Recognition of a lipocalin-like domain by a helical face of a minibinder

The target, a bacterial lipocalin-like domain-containing protein: MKWILALMAVSALTASAADISGNWKATAEGPNGAMERTFVFKVEGNKVTGESNSSMMGKSTISDGKVEGDTVTFTLNGKFGDQEVKLNYKGKINGNEIKFSSEMAGGGGGGAPIEWTAKKQ

The starting design, an 86-residue minibinder: ELVRIKLILKNPENIKKLLEKIVEEYEDEDLIIEVTVPEDQVNELYYLLRFFAKKILKKKGREMRAKVKDGTIYLFIIKKGGKNNQ

Co-folded model of the target and the binder:
């Protein structure tokens, strides 16, 4: 009878993903003054789902959302008329504040990313 | 020649198609397109218009600039074959 292996329990390094679940209001400076967007996030493990609202585009949905450490990324899927509009968001989480940058997906047309400050409500 | 087009839109959802038609119609002219929409839509529409316009115009080899002044969005589009930093 062989007894060679005490399998060493590999300590799983459990990194807690930041729990940004809840309601957030984001503001950015636009060319005609401040602009606002709201987010409702739900975090399950490292996955982020939810939705966003703006006055012009109404409700948009989140896909491919994830949190790794203090970084959150997702795609925002909205519509403008018959056009699907996708935006890529990347954020740095610091407590009840997230600094987002956003840009249109698909490349080729945009300028600099839009910089947002989001506050948990 | 310079062509000025004023768009006053309660609902700008068709603006991409309007831009496509305008650019196609006026390939040989410099354009100023002035867009007026409800005030709470100006900022978000500005970024969408820049995105749509730049993609349309890149396919046509045309340059453009955009700005907002006094709540109005301006697109400055250089005629086909022109290169001008105005």
């Amino acid at each position: 009878m062989k007894w060679i292996l005490a399998l060493m329990a590999v300590s799983a390094l459990t990194a807690s993903a930041a729990d940004i679940s809840g309601n957030w209001k984001a503001t950015a400076e636009g060319p005609n003054g401040a602009m606002e967007r709201t987010f409702v996030f739900k975090v399950e493990g490292n996955k982020v789902t939810g939705e966003s609202n703006s006055s012009m585009m109404g409700k948009s949905t989140i896909s491919d959302g994830k949190v790794e450490g203090d970084t959150v990324t997702f795609t925002l899927n909205g519509k403008f008329g018959d056009q699907e509009v996708k935006l890529n968001y990347k954020g740095k989480i610091n407590g009840n504040e997230i600094k987002f940058s956003s840009e249109m997906a698909g490349g080729g047309g945009g300028g600099a990313p839009i910089e947002w400050t989001a506050k948990k409500q | 020649e310079l062509v000025r087009i004023k768009l006053i839109l309660k609902n700008p959802e068709n603006i991409k198609k309007l831009l496509e038609k305008i650019v196609e119609e006026y390939e040989d002219e410099d354009l100023i397109i002035e867009v007026t929409v409800p005030e709470d839509q100006v900022n978000e529409l500005y970024y969408l218009l820049r995105f749509f316009a730049k993609k349309i115009l890149k396919k046509k080899g045309r340059e453009m600039r955009a700005k907002v002044k006094d709540g109005t969005i301006y697109l400055f589009i250089i005629k086909k074959g022109g290169k001008n930093n105005q």

The site combined a hydrophobic patch on the target's strands (Met57, Phe80, Val85, Met104) with the surrounding loops, which included Gly30 to Gly33, Ser55 and Met56, Gly81 and Asp82, and a glycine-rich stretch around Gly109. The binder laid its second helix across the patch, with its first helix beside the target's Phe80. Each round mutated the template, meaning the best design so far, and was compared with it. All structures and outcomes described here were computed, and none was checked by experiment.

Round 1 combined Val42Phe and Gly71Ala. The binder's Val42 lay against the target's Asn32, which Gly71 only grazed. The variant was predicted to bind far worse and was dropped. Phe42 reached the target's Pro31 as well as Asn32, Ala71 made no lasting contact, and the binder's Val68 lost Asn32. A ring may have been too bulky beside this loop, although neither mutation was tried alone.

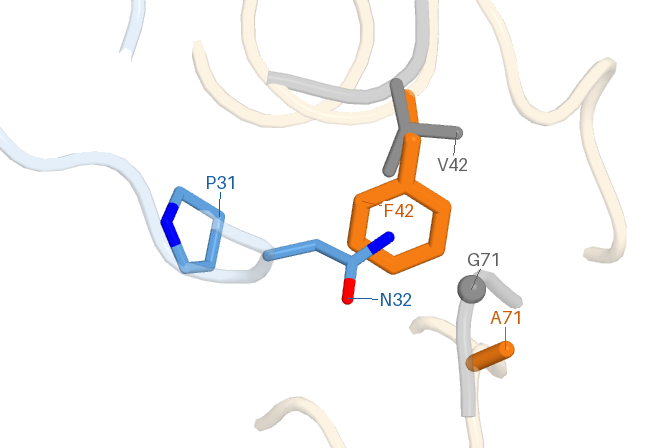
Val42Phe and Gly71Ala near the target's Pro31 and Asn32, with old side chains in gray, new ones in orange and target residues in blue. Throughout, dashed lines are the polar contacts of just the one model drawn; the text goes by what most predictions agree on, which may be fewer bonds.

Round 2 introduced Glu39Tyr and Gly71Leu, replacing two residues that just brushed the target's Asn32. The design ranked about level with the template, which was retained. Tyr39 remained marginal and Leu71 had no stable partner, suggesting that large side chains at these peripheral positions had little to engage.

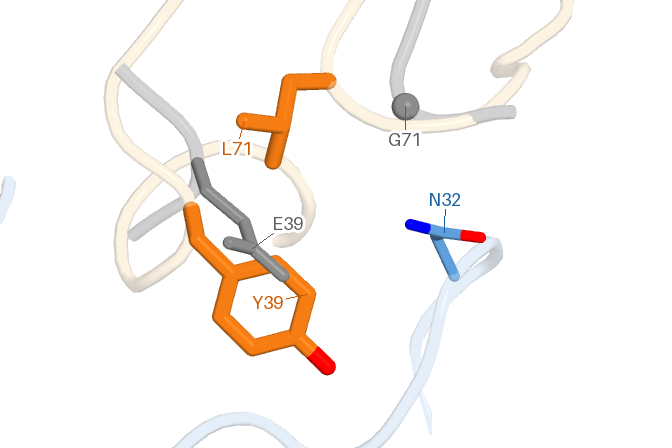
Glu39Tyr and Gly71Leu beside the target's Asn32.

In round 3, Lys17Asn and Glu44Arg altered two salt bridges, from the binder's Lys17 to the target's Asp82 and from Glu44 to the target's Arg37. Glu44 also hydrogen-bonded to Ser54 and touched Met56 and Met57. The pair ranked worse and was discarded. Asn17 lost contact, while Arg44 hydrogen-bonded to the Met56 backbone and leaned on Met56 and Phe80. Losing the bridge to Asp82, or placing a positive charge near Arg37, could account for the decline.

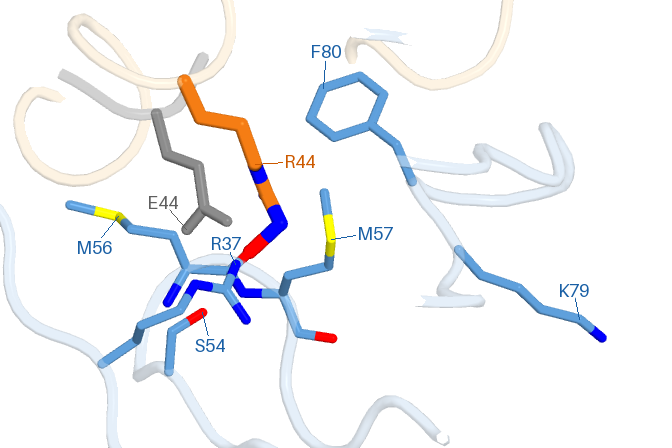
Glu44Arg among the target's Arg37, Ser54, Met56, Met57 and Phe80.

Round 4 paired Asn43Lys with Lys55Pro. The binder's Asn43 nestled against the target's Gly30, Pro31, Asn32 and Met35, hydrogen-bonding to the backbone of Asn32 and Gly33; Lys55 skimmed the glycine-rich loop. By the model, this variant was far less likely to bind, and it was rejected. It could not be placed reliably on the target. Lysine may have been too long for the loop, and proline, lacking a backbone NH, may have disrupted the second helix.

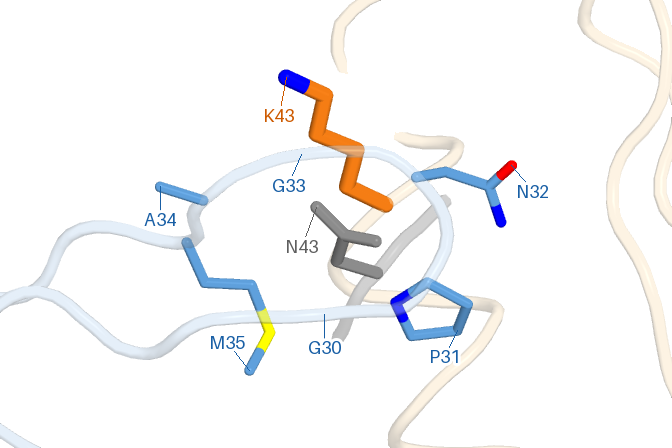
Asn43Lys at the target loop from Gly30 to Met35.

Round 5 tested Gln41Lys and Glu44Met. The binder's Gln41 rested on the target's Met56, and Glu44 bonded to Arg37 and Ser54. Predicted binding was essentially unchanged, so the template stayed. Lys41 touched the target's Phe80, and Met44 lay against Met56, Met57 and Phe80. The salt bridge to Arg37 thus appeared dispensable here, perhaps because nonpolar packing compensated.

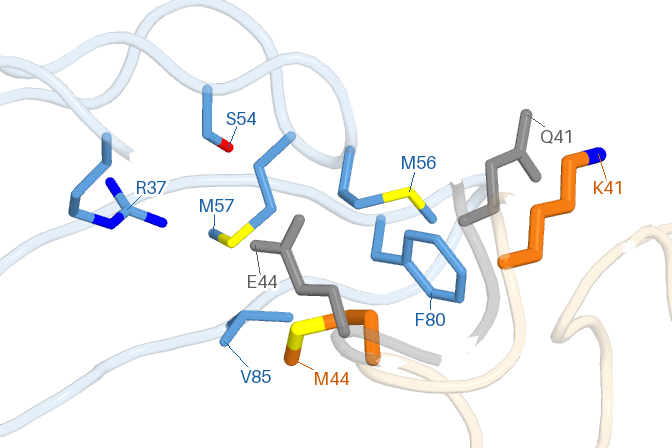
Glu44Met and Gln41Lys near the target's Arg37, Ser54, Met56, Met57 and Phe80.

The mutations of round 6 were Lys16Val and Met64Ala. The binder's Lys16 contacted the target's Gln83, whereas Met64 had no regular contact with the target. This design was predicted to bind better and became the template. Val16 touched both Gln83 and Phe80, and the binder's Phe52 gained the target's Val85. A compact hydrocarbon plausibly suited the Phe80 ring better than a flexible, charged chain, though Ala64, still outside the interface, may have contributed indirectly.

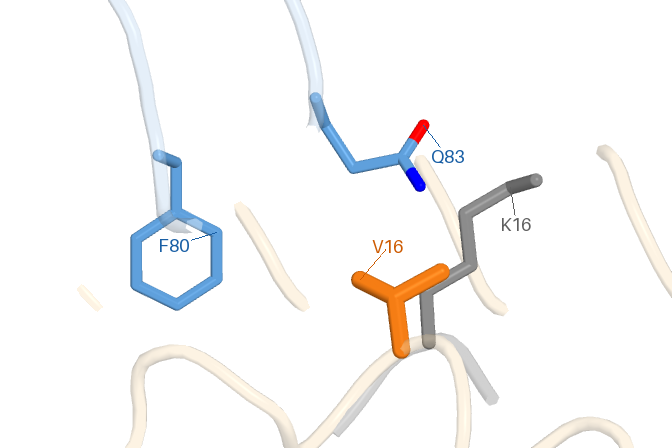
Lys16Val beside the target's Phe80 and Gln83.

Round 7 brought Phe51Met and Gly71His. The binder's Phe51 sat on the target's Met104, and Gly71 was at the fringe of Asn32. The variant ranked below the template and was set aside. Met51 kept Met104 and added the target's Leu87, while His71 stayed peripheral. These contacts did not explain the decline, although a flat ring may cover Met104 better than a flexible chain does.

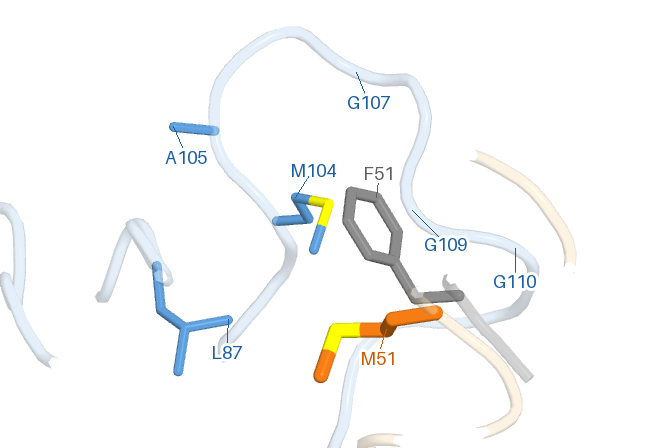
Phe51Met near the target's Leu87, Met104 and glycine-rich loop.

In round 8, Pro12Ile and Phe51Tyr replaced the binder residues resting on the target's Met56 and Met104, respectively. The ranking hardly moved, and neither was adopted. Ile12 extended to Phe80 and Gly81, and Tyr51 held Met104 while reaching Gly108 and Gly109. The result was consistent with either aromatic ring serving at position 51.

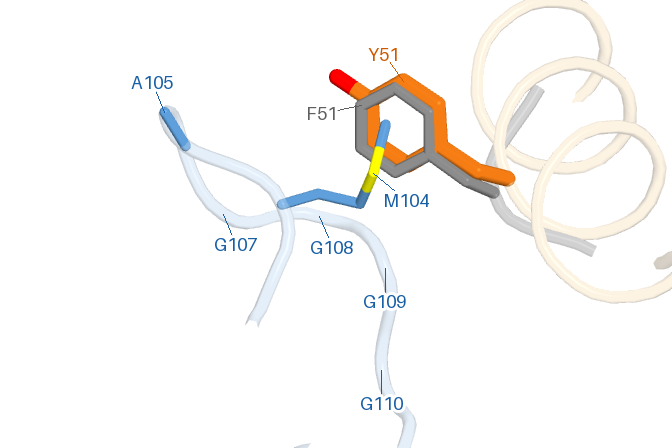
Phe51Tyr against the target's Met104 and glycine-rich loop.

Round 9 joined Asn43Tyr to Leu48Ile. The binder's Asn43 bonded to the backbone of the target's Asn32 and Gly33, and Leu48 spanned Met57, Phe80, Val85 and Met104. Binding was predicted to be far worse, and the template stood. Tyr43 lay along Glu29 to Pro31 and Met35 without those hydrogen bonds, and Ile48 kept only Met57 and Phe80. The binder's Val42, Tyr46 and Tyr47 also lost contacts with the loop, as though the large ring had wedged it away.

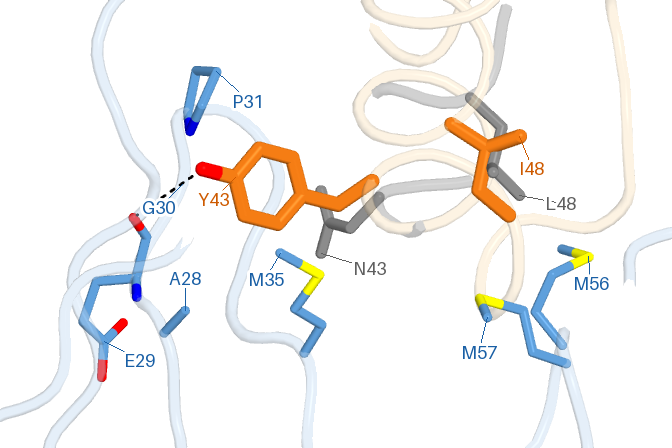
Asn43Tyr and Leu48Ile with the target's Glu29 to Pro31, Met35, Met56 and Met57.

Round 10 comprised Arg50Asp and Phe51Thr. The binder's Arg50 hydrogen-bonded to the backbone of the target's Gly110, next to the contact between Phe51 and Met104. The model judged this variant less likely to bind, and it was not kept. Asp50 made no persistent contact, Thr51 still touched Met104, and the binder's Ile15 and Val16 lost Phe80. Loss of either the arginine or the aromatic surface could have been responsible.

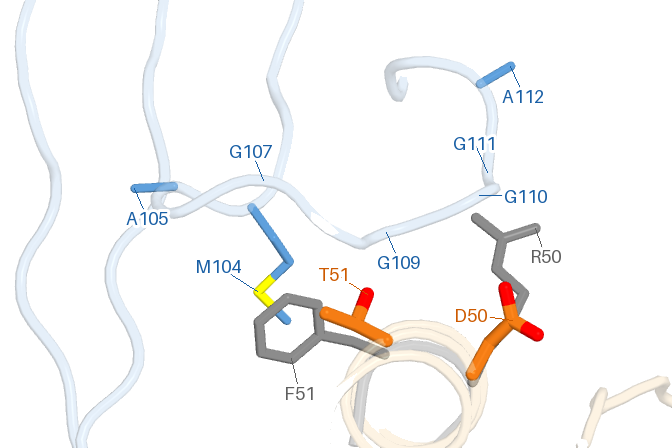
Phe51Thr and Arg50Asp near the target's Met104 and the loop extending to Ala112.

Round 11 examined Glu13Asn with Leu48Ile. The binder's Glu13 touched the target's Gly81, and Leu48 occupied the hydrophobic patch. The design ranked much like the template, which remained in place. Asn13 kept Gly81, while Ile48 gave up Val85 and Met104 but contacted Met56, Met57 and Phe80. Since isoleucine was tolerated here, Asn43Tyr became the likelier cause of the large drop in round 9.

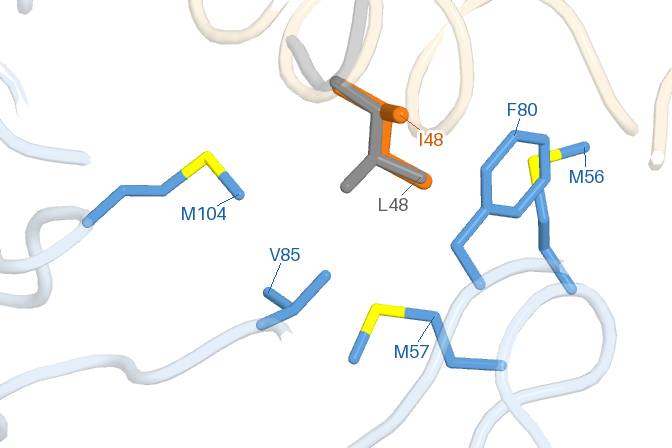
Leu48Ile among the target's Met56, Met57, Phe80, Val85 and Met104.

Round 12 made the mutations Glu13Lys and Asn43Ser, at the binder's contacts with the target's Gly81 and its Gly30 to Met35 segment. The variant ranked better, and both were carried forward into a new template. Lys13 lay against Phe80. Ser43 preserved the hydrogen bonds to the Asn32 and Gly33 backbone, and the binder's Glu44 gained one to Ser55. Serine may have satisfied the loop with less crowding, and lysine may have suited the neighborhood of the acidic Asp82; the round could not separate these effects.

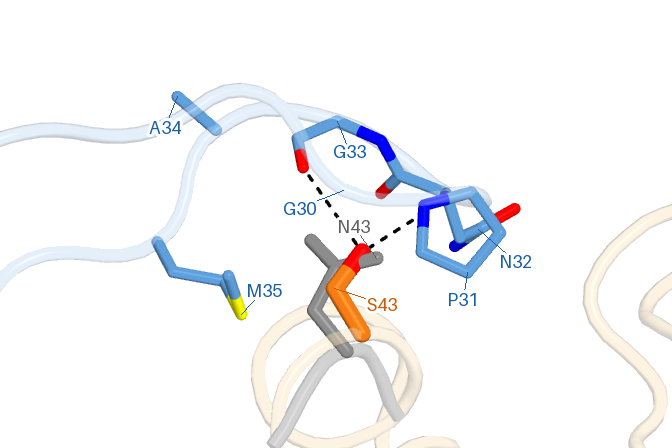
Asn43Ser at the target loop from Gly30 to Met35.

In round 13 came Leu48Val and Arg50Gln. The binder's Leu48 now touched the target's Met56, Met57, Phe80, Val85 and Met104, while Arg50 only grazed Gly111. The pair was predicted to bind worse and was dropped. Val48 reached just Met56 and Phe80, and Gln50 had no steady partner. Valine was probably too short to fill the patch, although both rounds that removed Arg50 had ranked worse.

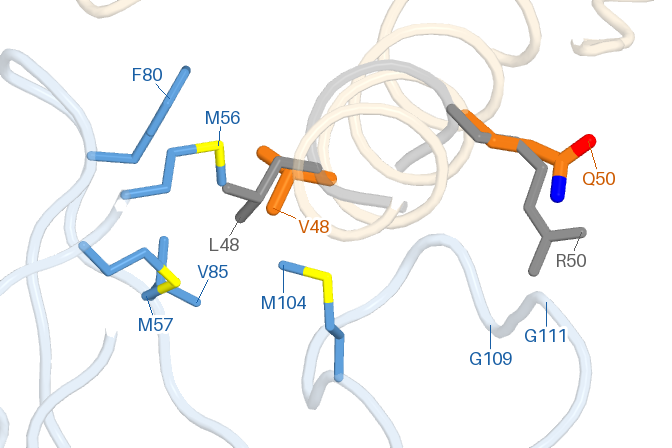
Leu48Val and Arg50Gln with the target's Met56, Met57, Phe80, Val85, Met104, Gly109 and Gly111.

Round 14 combined Gln41Asn and Leu45Asn. Both original residues lay on the target's Met56, and Leu45 also met Phe80. The design ranked far worse, leaving the template unchanged. Asn41 hydrogen-bonded to the backbone of the target's Ala34, Asn45 retained only Met56, and the binder's Val16 lost Phe80. A polar amide may have been costly in this nonpolar pocket, and two asparagines may also have weakened the helix.

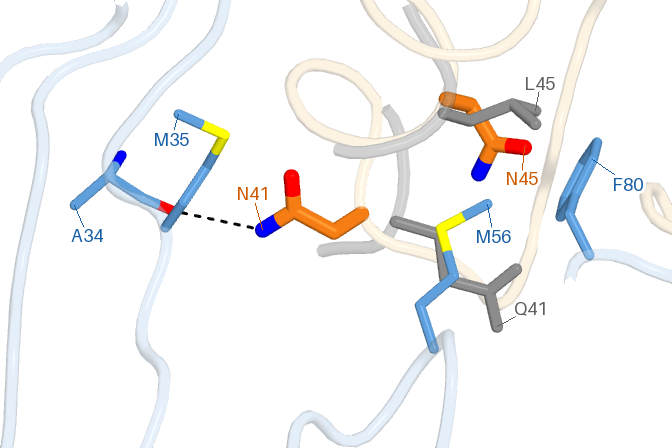
Leu45Asn and Gln41Asn near the target's Ala34, Met35, Met56 and Phe80.

Round 15 tried Lys13Glu with Leu45Ala. Both old side chains touched the target's Phe80, with Leu45 also on Met56. By the model, binding was about as likely as before, and the template was kept. Glu13 formed a backbone-to-backbone hydrogen bond with Asp82. Ala45 scarcely reached Met56, but the binder's Leu49 picked up Phe80, perhaps compensating. The tolerated return to glutamate pointed tentatively to Ser43 as the source of the gain in round 12.

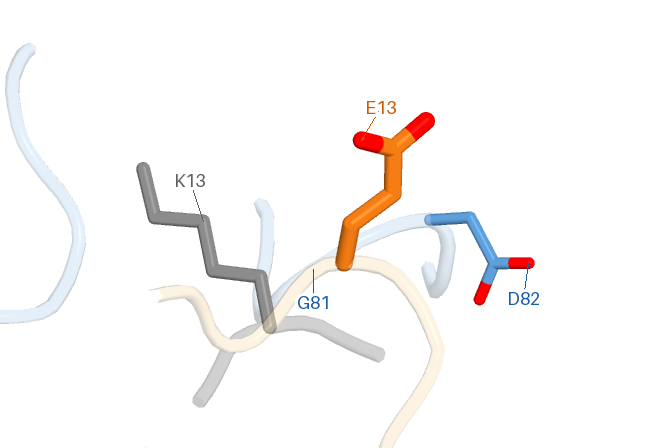
Lys13Glu near the target's Gly81 and Asp82, with the old binder superimposed on the new pose.

Round 16 paired Asp40Glu with Leu45Ala. The binder's Asp40 had no stable contact, while Leu45 lay between the target's Met56 and Phe80. Again the ranking was about even, and the template stayed. Glu40 brushed Ser55, and Ala45 rested on Met56. Alanine had now been tolerated twice, suggesting that lost bulk at position 45 did not by itself explain round 14.

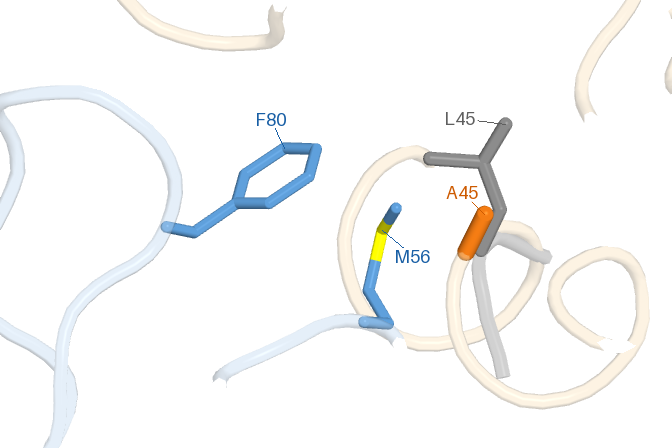
Leu45Ala beside the target's Met56 and Phe80.

The best design overall was that of round 12, carrying Glu13Lys, Lys16Val, Asn43Ser and Met64Ala. It ranked far better than the starting design, and its interface was predicted with confidence.

Its sequence was: ELVRIKLILKNPKNIVKLLEKIVEEYEDEDLIIEVTVPEDQVSELYYLLRFFAKKILKKKGREARAKVKDGTIYLFIIKKGGKNNQ

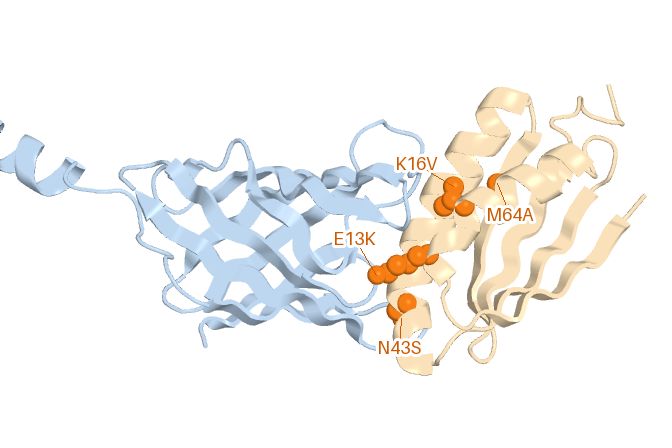
The final complex, with the target in pale blue, the binder in pale orange and side chains that differ from the start as orange spheres.

The predictions favored a nonpolar helical face on the target's hydrophobic patch, with a small polar anchor beside it. At the center, binder position 48 suited leucine or isoleucine, flanked by Tyr47 and Phe52, which were never varied. Position 51 suited phenylalanine or tyrosine over the target's Met104, position 45 accepted leucine or alanine, and valine at 16 accompanied a gain beside the target's Phe80. The anchor at position 43 suited serine or asparagine, both able to hydrogen-bond to the backbone of the target's Asn32 and Gly33. Position 44 accepted glutamate or methionine, and Lys17 and Arg50 seemed prudent to keep.

Because mutations came in pairs, the cautions remained inferences. The model disfavored designs with bulky residues at binder positions 42 or 43, arginine at 44 near the target's Arg37, asparagines at 41 and 45, valine at 48, a nonaromatic residue at 51, or proline within the second helix. Larger side chains at the peripheral positions 39, 40 and 71 brought no predicted benefit.